Stepwise changes to a minibinder against a recombinase catalytic domain

The target was a resolvase/invertase-type recombinase catalytic domain-containing protein from Eubacteriales.

Target sequence: MEKIKQAWIYCAIDAPEDTHGRLKEQFKRLYDYAEQGEFETIGSSSDCGSRPLMDRPGFRHFIEVAKKGRANVMLVINRNPLSYSSMQLAQIQAMAESLNVEIWSPQEGRIF

Starting binder sequence: QYLEETFDKNIEGELRVFAQVGGLIFELEIFKRGNKYVVIITDDDGQIEIEIVEDSNEDEIKIKKKIN

Every structure and binding effect described here was computed, not measured.

1. The change V17T, in binder strand 2, was predicted to be neutral relative to the parent, meaning the best design so far. Valine had packed against target S44 and S45, whereas the similarly shaped threonine formed hydrogen bonds with S44, including its backbone. The added polarity brought no net gain, and valine was retained.

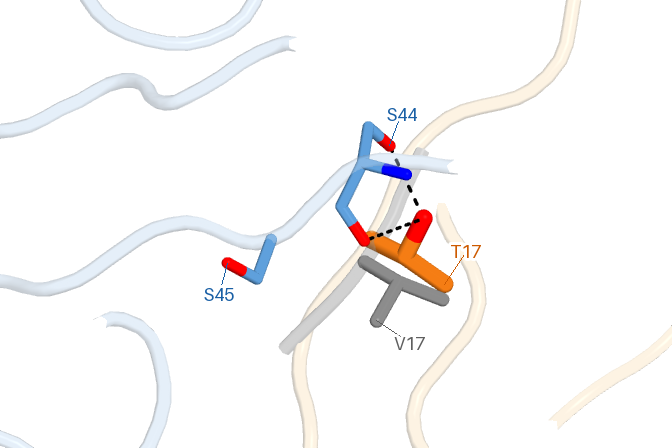
V17T beside target S44 and S45, with the old side chain in gray, the new one in orange and target residues in blue. Each close-up shows one of several predicted models, with close polar atoms joined by dashes; the text counts only contacts that most of the models share.

2. R16N, in the same strand, ranked level with the parent and was not kept. Asparagine preserved the hydrogen bonding of arginine to target S46. Because these bonds used the binder's backbone, the identity of the side chain probably mattered little.

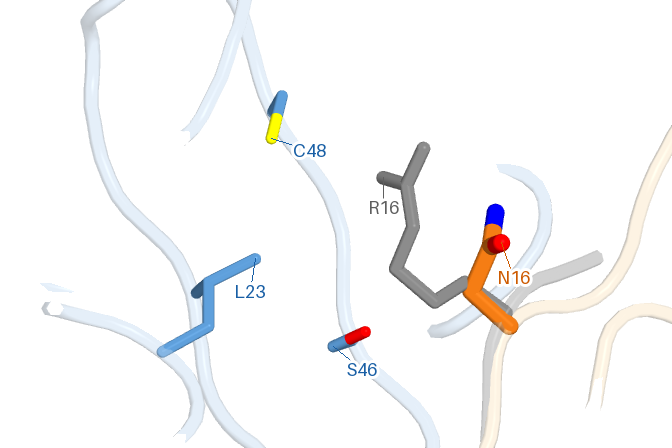
R16N with target L23, S46 and C48.

3. With L15F, also in strand 2, the modelled interface deteriorated. Leucine had packed against target H61, but the variant could not be placed on the target with confidence. The larger, more rigid ring may have fitted this site poorly, and leucine stayed.

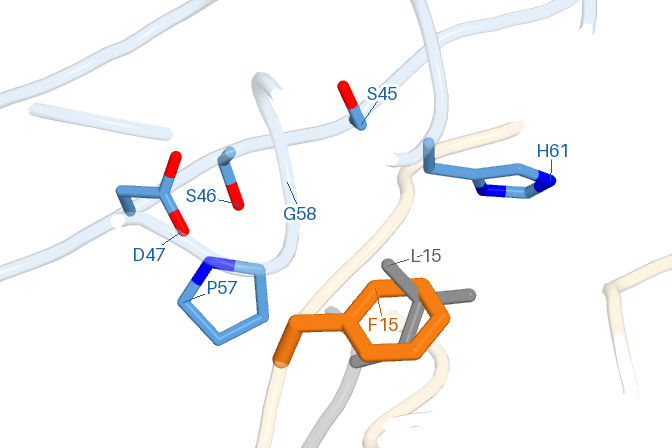
L15F near target P57, G58 and H61.

4. V17A was strongly favored by the calculation and became the parent. Alanine only grazed target S44, S45 and S46, and binder R16 lost some of its hydrogen bonding to S46. Elsewhere, however, binder F7 now packed against target H61, while binder D8 gained a backbone hydrogen bond to H61 and packing against target E64. Removing the branched side chain, a shape shared by valine and threonine, probably let strand 1 settle onto the target helix.

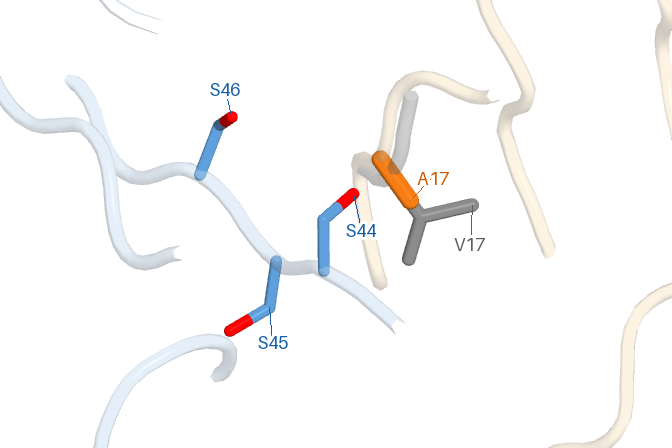
V17A opposite target S44, S45 and S46.

5. Q47T, in binder strand 5, ranked better and was carried forward. Neither side chain made a lasting target contact. Binder F7 gained packing against target W8, the packing of binder D8 shifted from target E64 to K68, and binder D44 lost its salt bridge to target K24. Threonine suits β-strands and may have acted through the binder's fold, but no direct contact explained the gain.

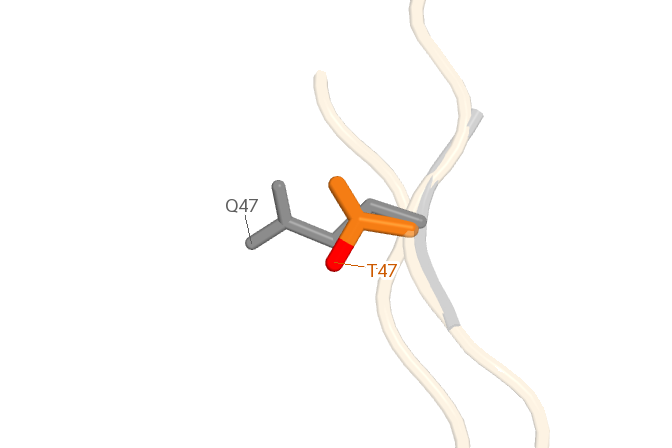
Q47T, with no target residue near enough to show.

6. Q20K, in strand 2, was predicted to be beneficial and joined V17A and Q47T in the parent. Lysine kept the packing of glutamine against target F27 and Y31 and added a salt bridge to target D32, while binder D8 regained its packing against target E64. Lysine probably suited the site because its hydrocarbon stem could lie along the aromatic rings while its charged tip reached the acid.

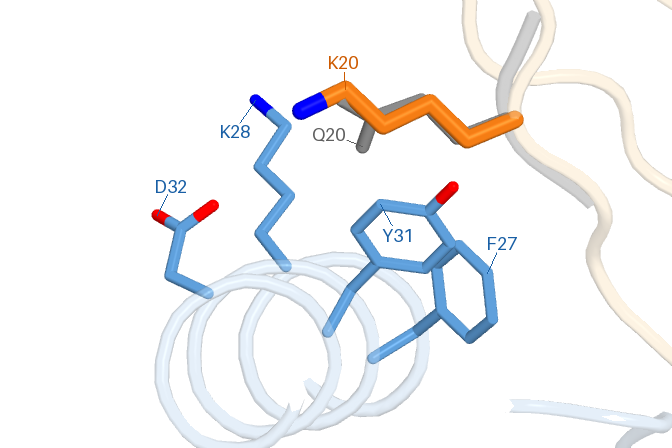
Q20K among target F27, K28, Y31 and D32.

7. E5D, in strand 1, ranked far worse and was discarded. Glutamate had only brushed target I42 and G43, yet the aspartate variant had no reliable docking position. Such light contacts did not account for the loss, although aspartate's poorer fit to β-strands may have contributed.

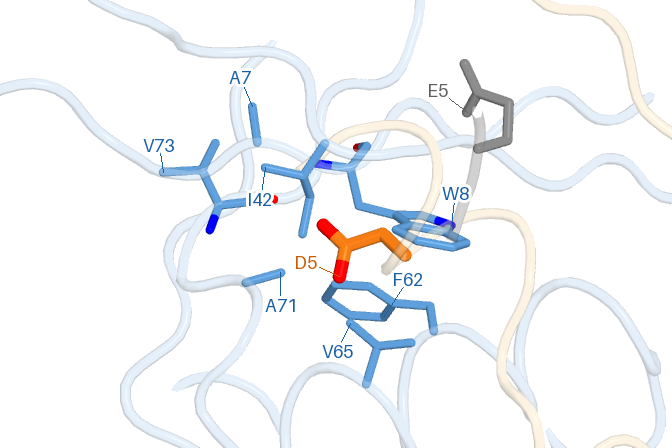
E5D overlaid on the parent's pose, near target W8, I42 and V65.

8. The calculation strongly disfavored D8V, in strand 1, so aspartate remained. It had formed a backbone hydrogen bond to target H61, packed against target E64 and K68, and made a salt bridge with K68. The valine variant gave no dependable model of the complex. Removing the charge would relieve repulsion from E64, but the salt bridge and a polar side chain were probably worth more.

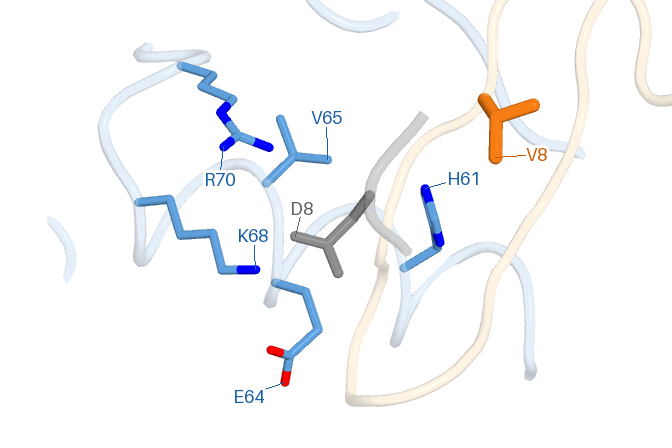
D8V overlaid on the parent's pose, with target H61, E64 and K68.

9. L15E was predicted to be highly deleterious and was rejected. Glutamate packed against target P57 and H61 and hydrogen-bonded to H61, and salt bridges formed from binder D44 to target K24 and from binder E60 to target K68. However, binder F7 lost its packing against target W8 and H61, and binder D8 its backbone bond to H61. Together with L15F, this suggested that the site preferred a medium-sized aliphatic residue.

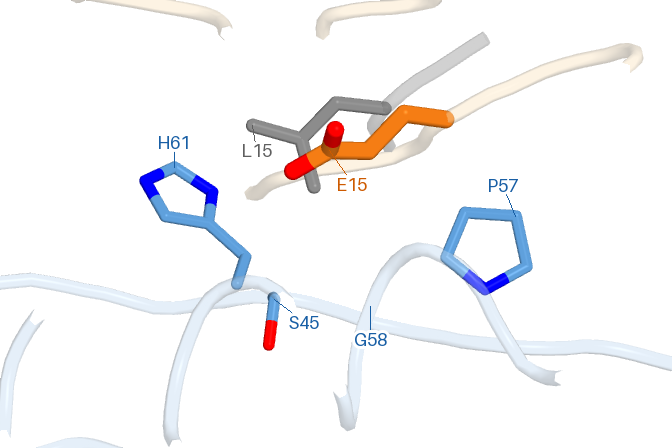
L15E with target S45, P57, G58 and H61.

10. The modelled interface deteriorated sharply with A19F, in strand 2, and the parent stood. Alanine had just reached target F27, and the ring added only a glancing contact with target S44. The salt bridge from binder D44 to target K24 returned, but binder F7 left target W8, and binder D8 lost its hold on target H61 and its packing against E64. The extra bulk probably disturbed how the binder's sheet sat.

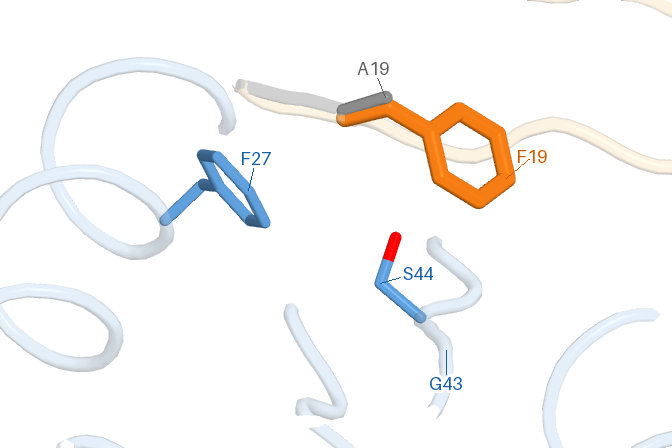
A19F near target F27, G43 and S44.

11. G13E, in the loop before strand 2, ranked much worse and was dropped. Glycine had no persistent target contact, and the variant's position on the target was uncertain. Glycine permits backbone angles that other residues resist, so the loop may have needed its flexibility or its small size.

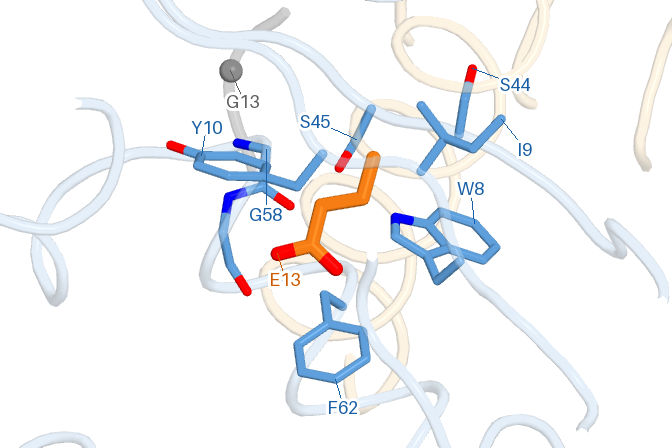
G13E overlaid on the parent's pose, near target W8, Y10, G58 and F62.

12. The loop change D59E was heavily disfavored by the calculation and was not adopted. Aspartate had lightly touched target K68, while glutamate made no steady contact. Binder F7 lost target W8 and H61, and binder D8 lost its bond to H61, although binder D44 again paired with target K24. The local contacts did not explain so large an effect.

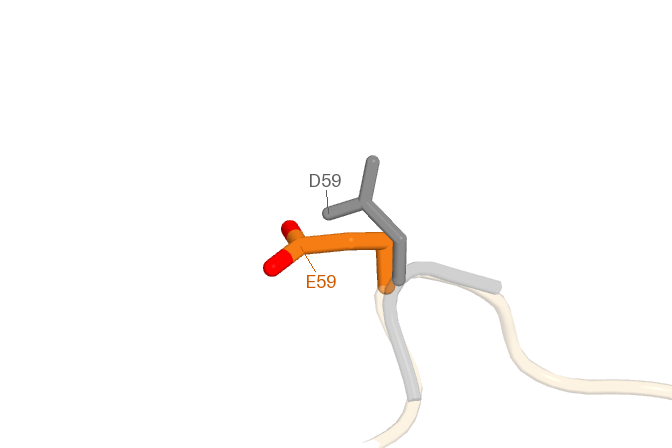
D59E, with the parent overlaid on the variant's pose and no target residue in range.

13. E14P, in the loop before strand 2, was predicted to be strongly deleterious, leaving the parent unchanged. Both residues merely skimmed target P57. Binder D44 regained target K24, but binder F7 lost target W8, and binder D8 lost its bond to target H61 and its packing against E64. Proline restricts the backbone and may have reshaped the loop that positioned strand 1.

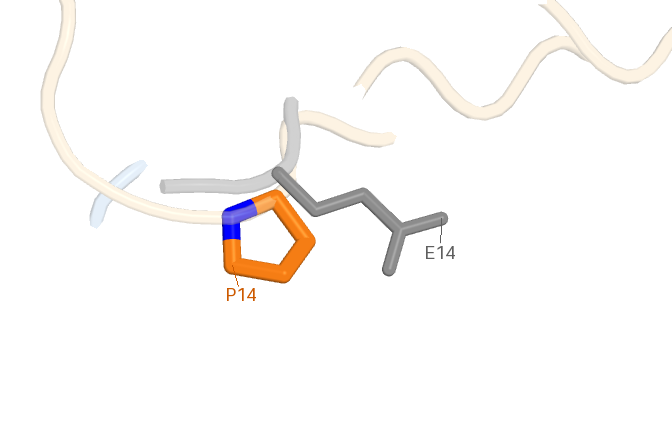
E14P, with no target residue close enough to draw.

14. With F7L, in strand 1, the design ranked far worse, and phenylalanine was kept. Its ring had packed against target W8 and H61, whereas leucine scarcely reached H61. The neighboring binder D8 also drew away from target E64. Hydrophobicity alone was evidently insufficient, and the broad aromatic face was probably needed to span both target rings.

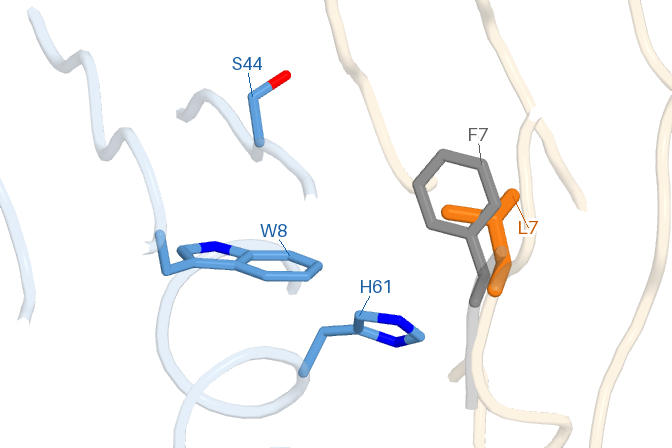
F7L with target W8, S44 and H61.

15. A17V made the modelled interface deteriorate greatly, so alanine stayed. Valine packed against target S44, and binder D44 paired with target K24, but binder F7 lost target W8 and H61, and binder D8 its backbone bond to H61. This reversal of step 4 supported the inference that a small residue here allowed better contacts elsewhere.

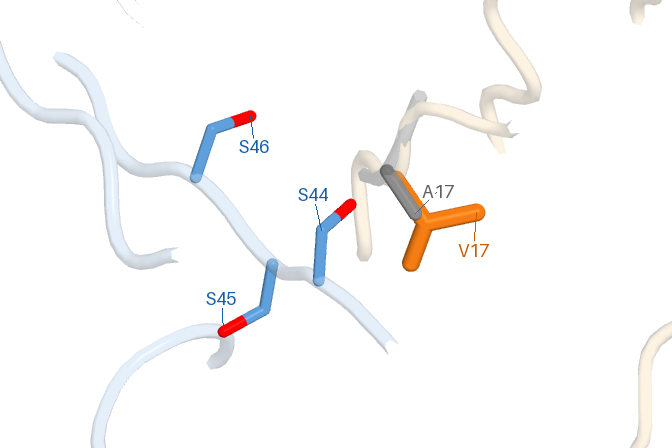
A17V opposite target S44, S45 and S46.

16. F18Q, in strand 2, was strongly disfavored by the calculation and was set aside. Phenylalanine had packed against target L23, K24 and F27 and formed a backbone hydrogen bond to target S44. Glutamine held none of these contacts, and the binder docked differently. The ring probably anchored the strand on a largely nonpolar patch that an amide could not cover well.

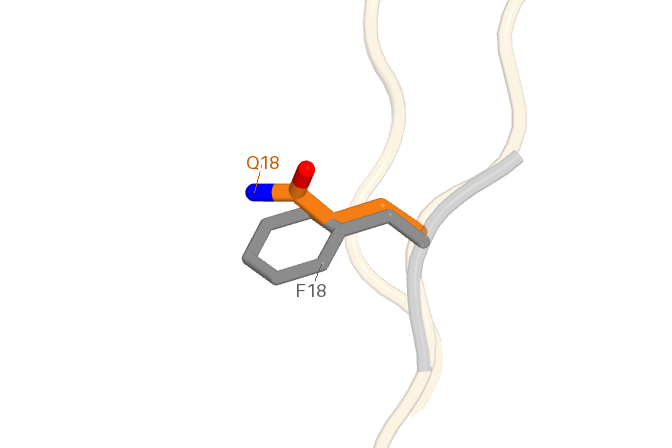
F18Q, with the parent overlaid on the variant's pose and no target residue within drawing distance.

17. A19Y ranked far below the parent and was rejected. Alanine had made slight contact with target F27, and no trustworthy placement emerged for the tyrosine variant. As with A19F, an aromatic ring seemed too bulky for this position.

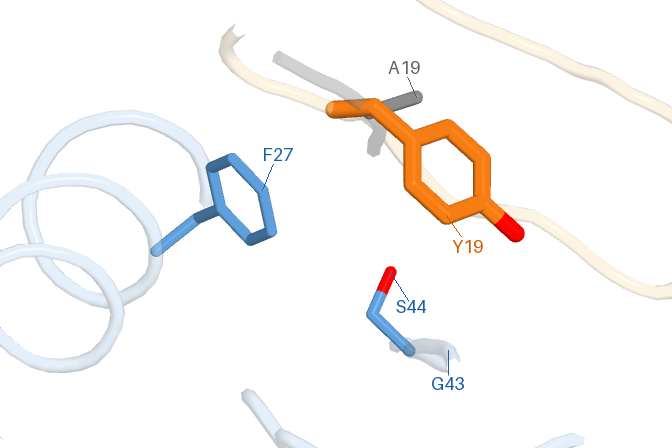
A19Y overlaid on the parent's pose, near target F27, G43 and S44.

18. E60Q, in binder strand 6, was predicted to be deleterious, and glutamate was retained. Glutamine still packed against target R70 but could not keep the salt bridge to it. Binder F7 also lost target W8 and binder D8 moved away from target E64, while binder D44 regained target K24. Since the two side chains are nearly the same shape, the charge was the likely difference.

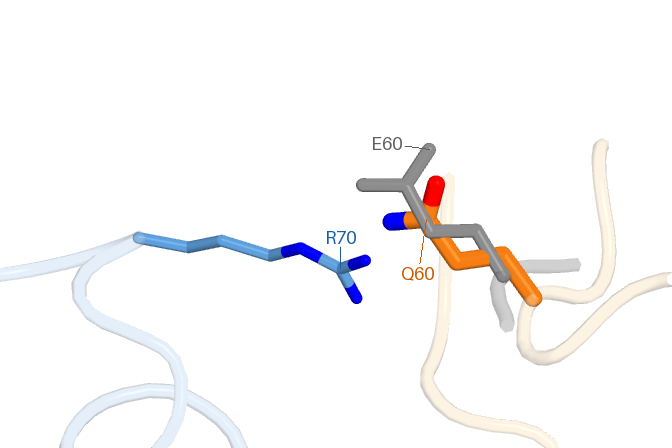
Binder E60Q beside target R70.

19. The modelled interface deteriorated severely with the loop change N10R, which was not kept. Asparagine had lightly contacted target H61, E64 and K68, whereas arginine only brushed E64. Binder D44 paired with target K24, but binder F7 lost target W8 and H61, and binder D8 its bond to H61. A long, positive side chain near target K68 may have unsettled strand 1.

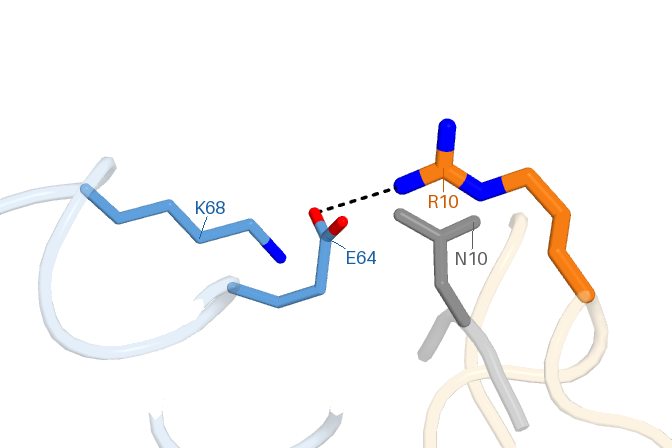
N10R with target E64 and K68.

The best design combined V17A, Q47T and Q20K. It ranked far better than the starting binder, and its interface was predicted with confidence.

Final binder sequence: QYLEETFDKNIEGELRAFAKVGGLIFELEIFKRGNKYVVIITDDDGTIEIEIVEDSNEDEIKIKKKIN

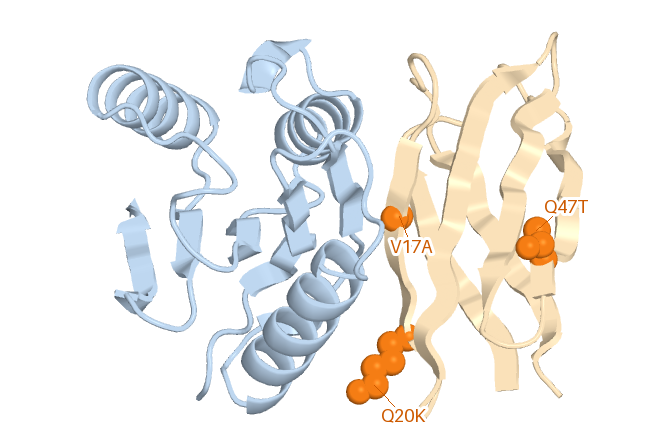
The final complex, with the target in pale blue, the binder in pale orange and the side chains changed from the start as orange spheres.

The predictions favored a binder whose strand 2 paired with target S44 and S46 through the backbone at positions 18 and 16, with alanine at position 17. Aromatic binder residues carried the packing: F18 against target L23, K24 and F27, and F7 against target W8 and H61. Binder L15 supplied aliphatic packing against H61, and the untested I25 lay against target K24, F27 and K28. Complementary charges completed the interface, pairing binder K20 with target D32, binder D8 with target K68, binder E60 with target R70, and the untested binder E12 with target R60. Away from the interface, threonine was preferred to glutamine at binder position 47.

The calculations disfavored branched side chains at binder position 17, aromatic bulk at 19, a ring or an acid at 15, and removal of the rings at 7 and 18 or the charges at 8 and 60. They also favored leaving binder E5, N10, G13, E14 and D59 alone, although these made little or no target contact. A new local contact, or the salt bridge from binder D44 to target K24, was not predicted to compensate for loosening strand 1 from target W8 and H61.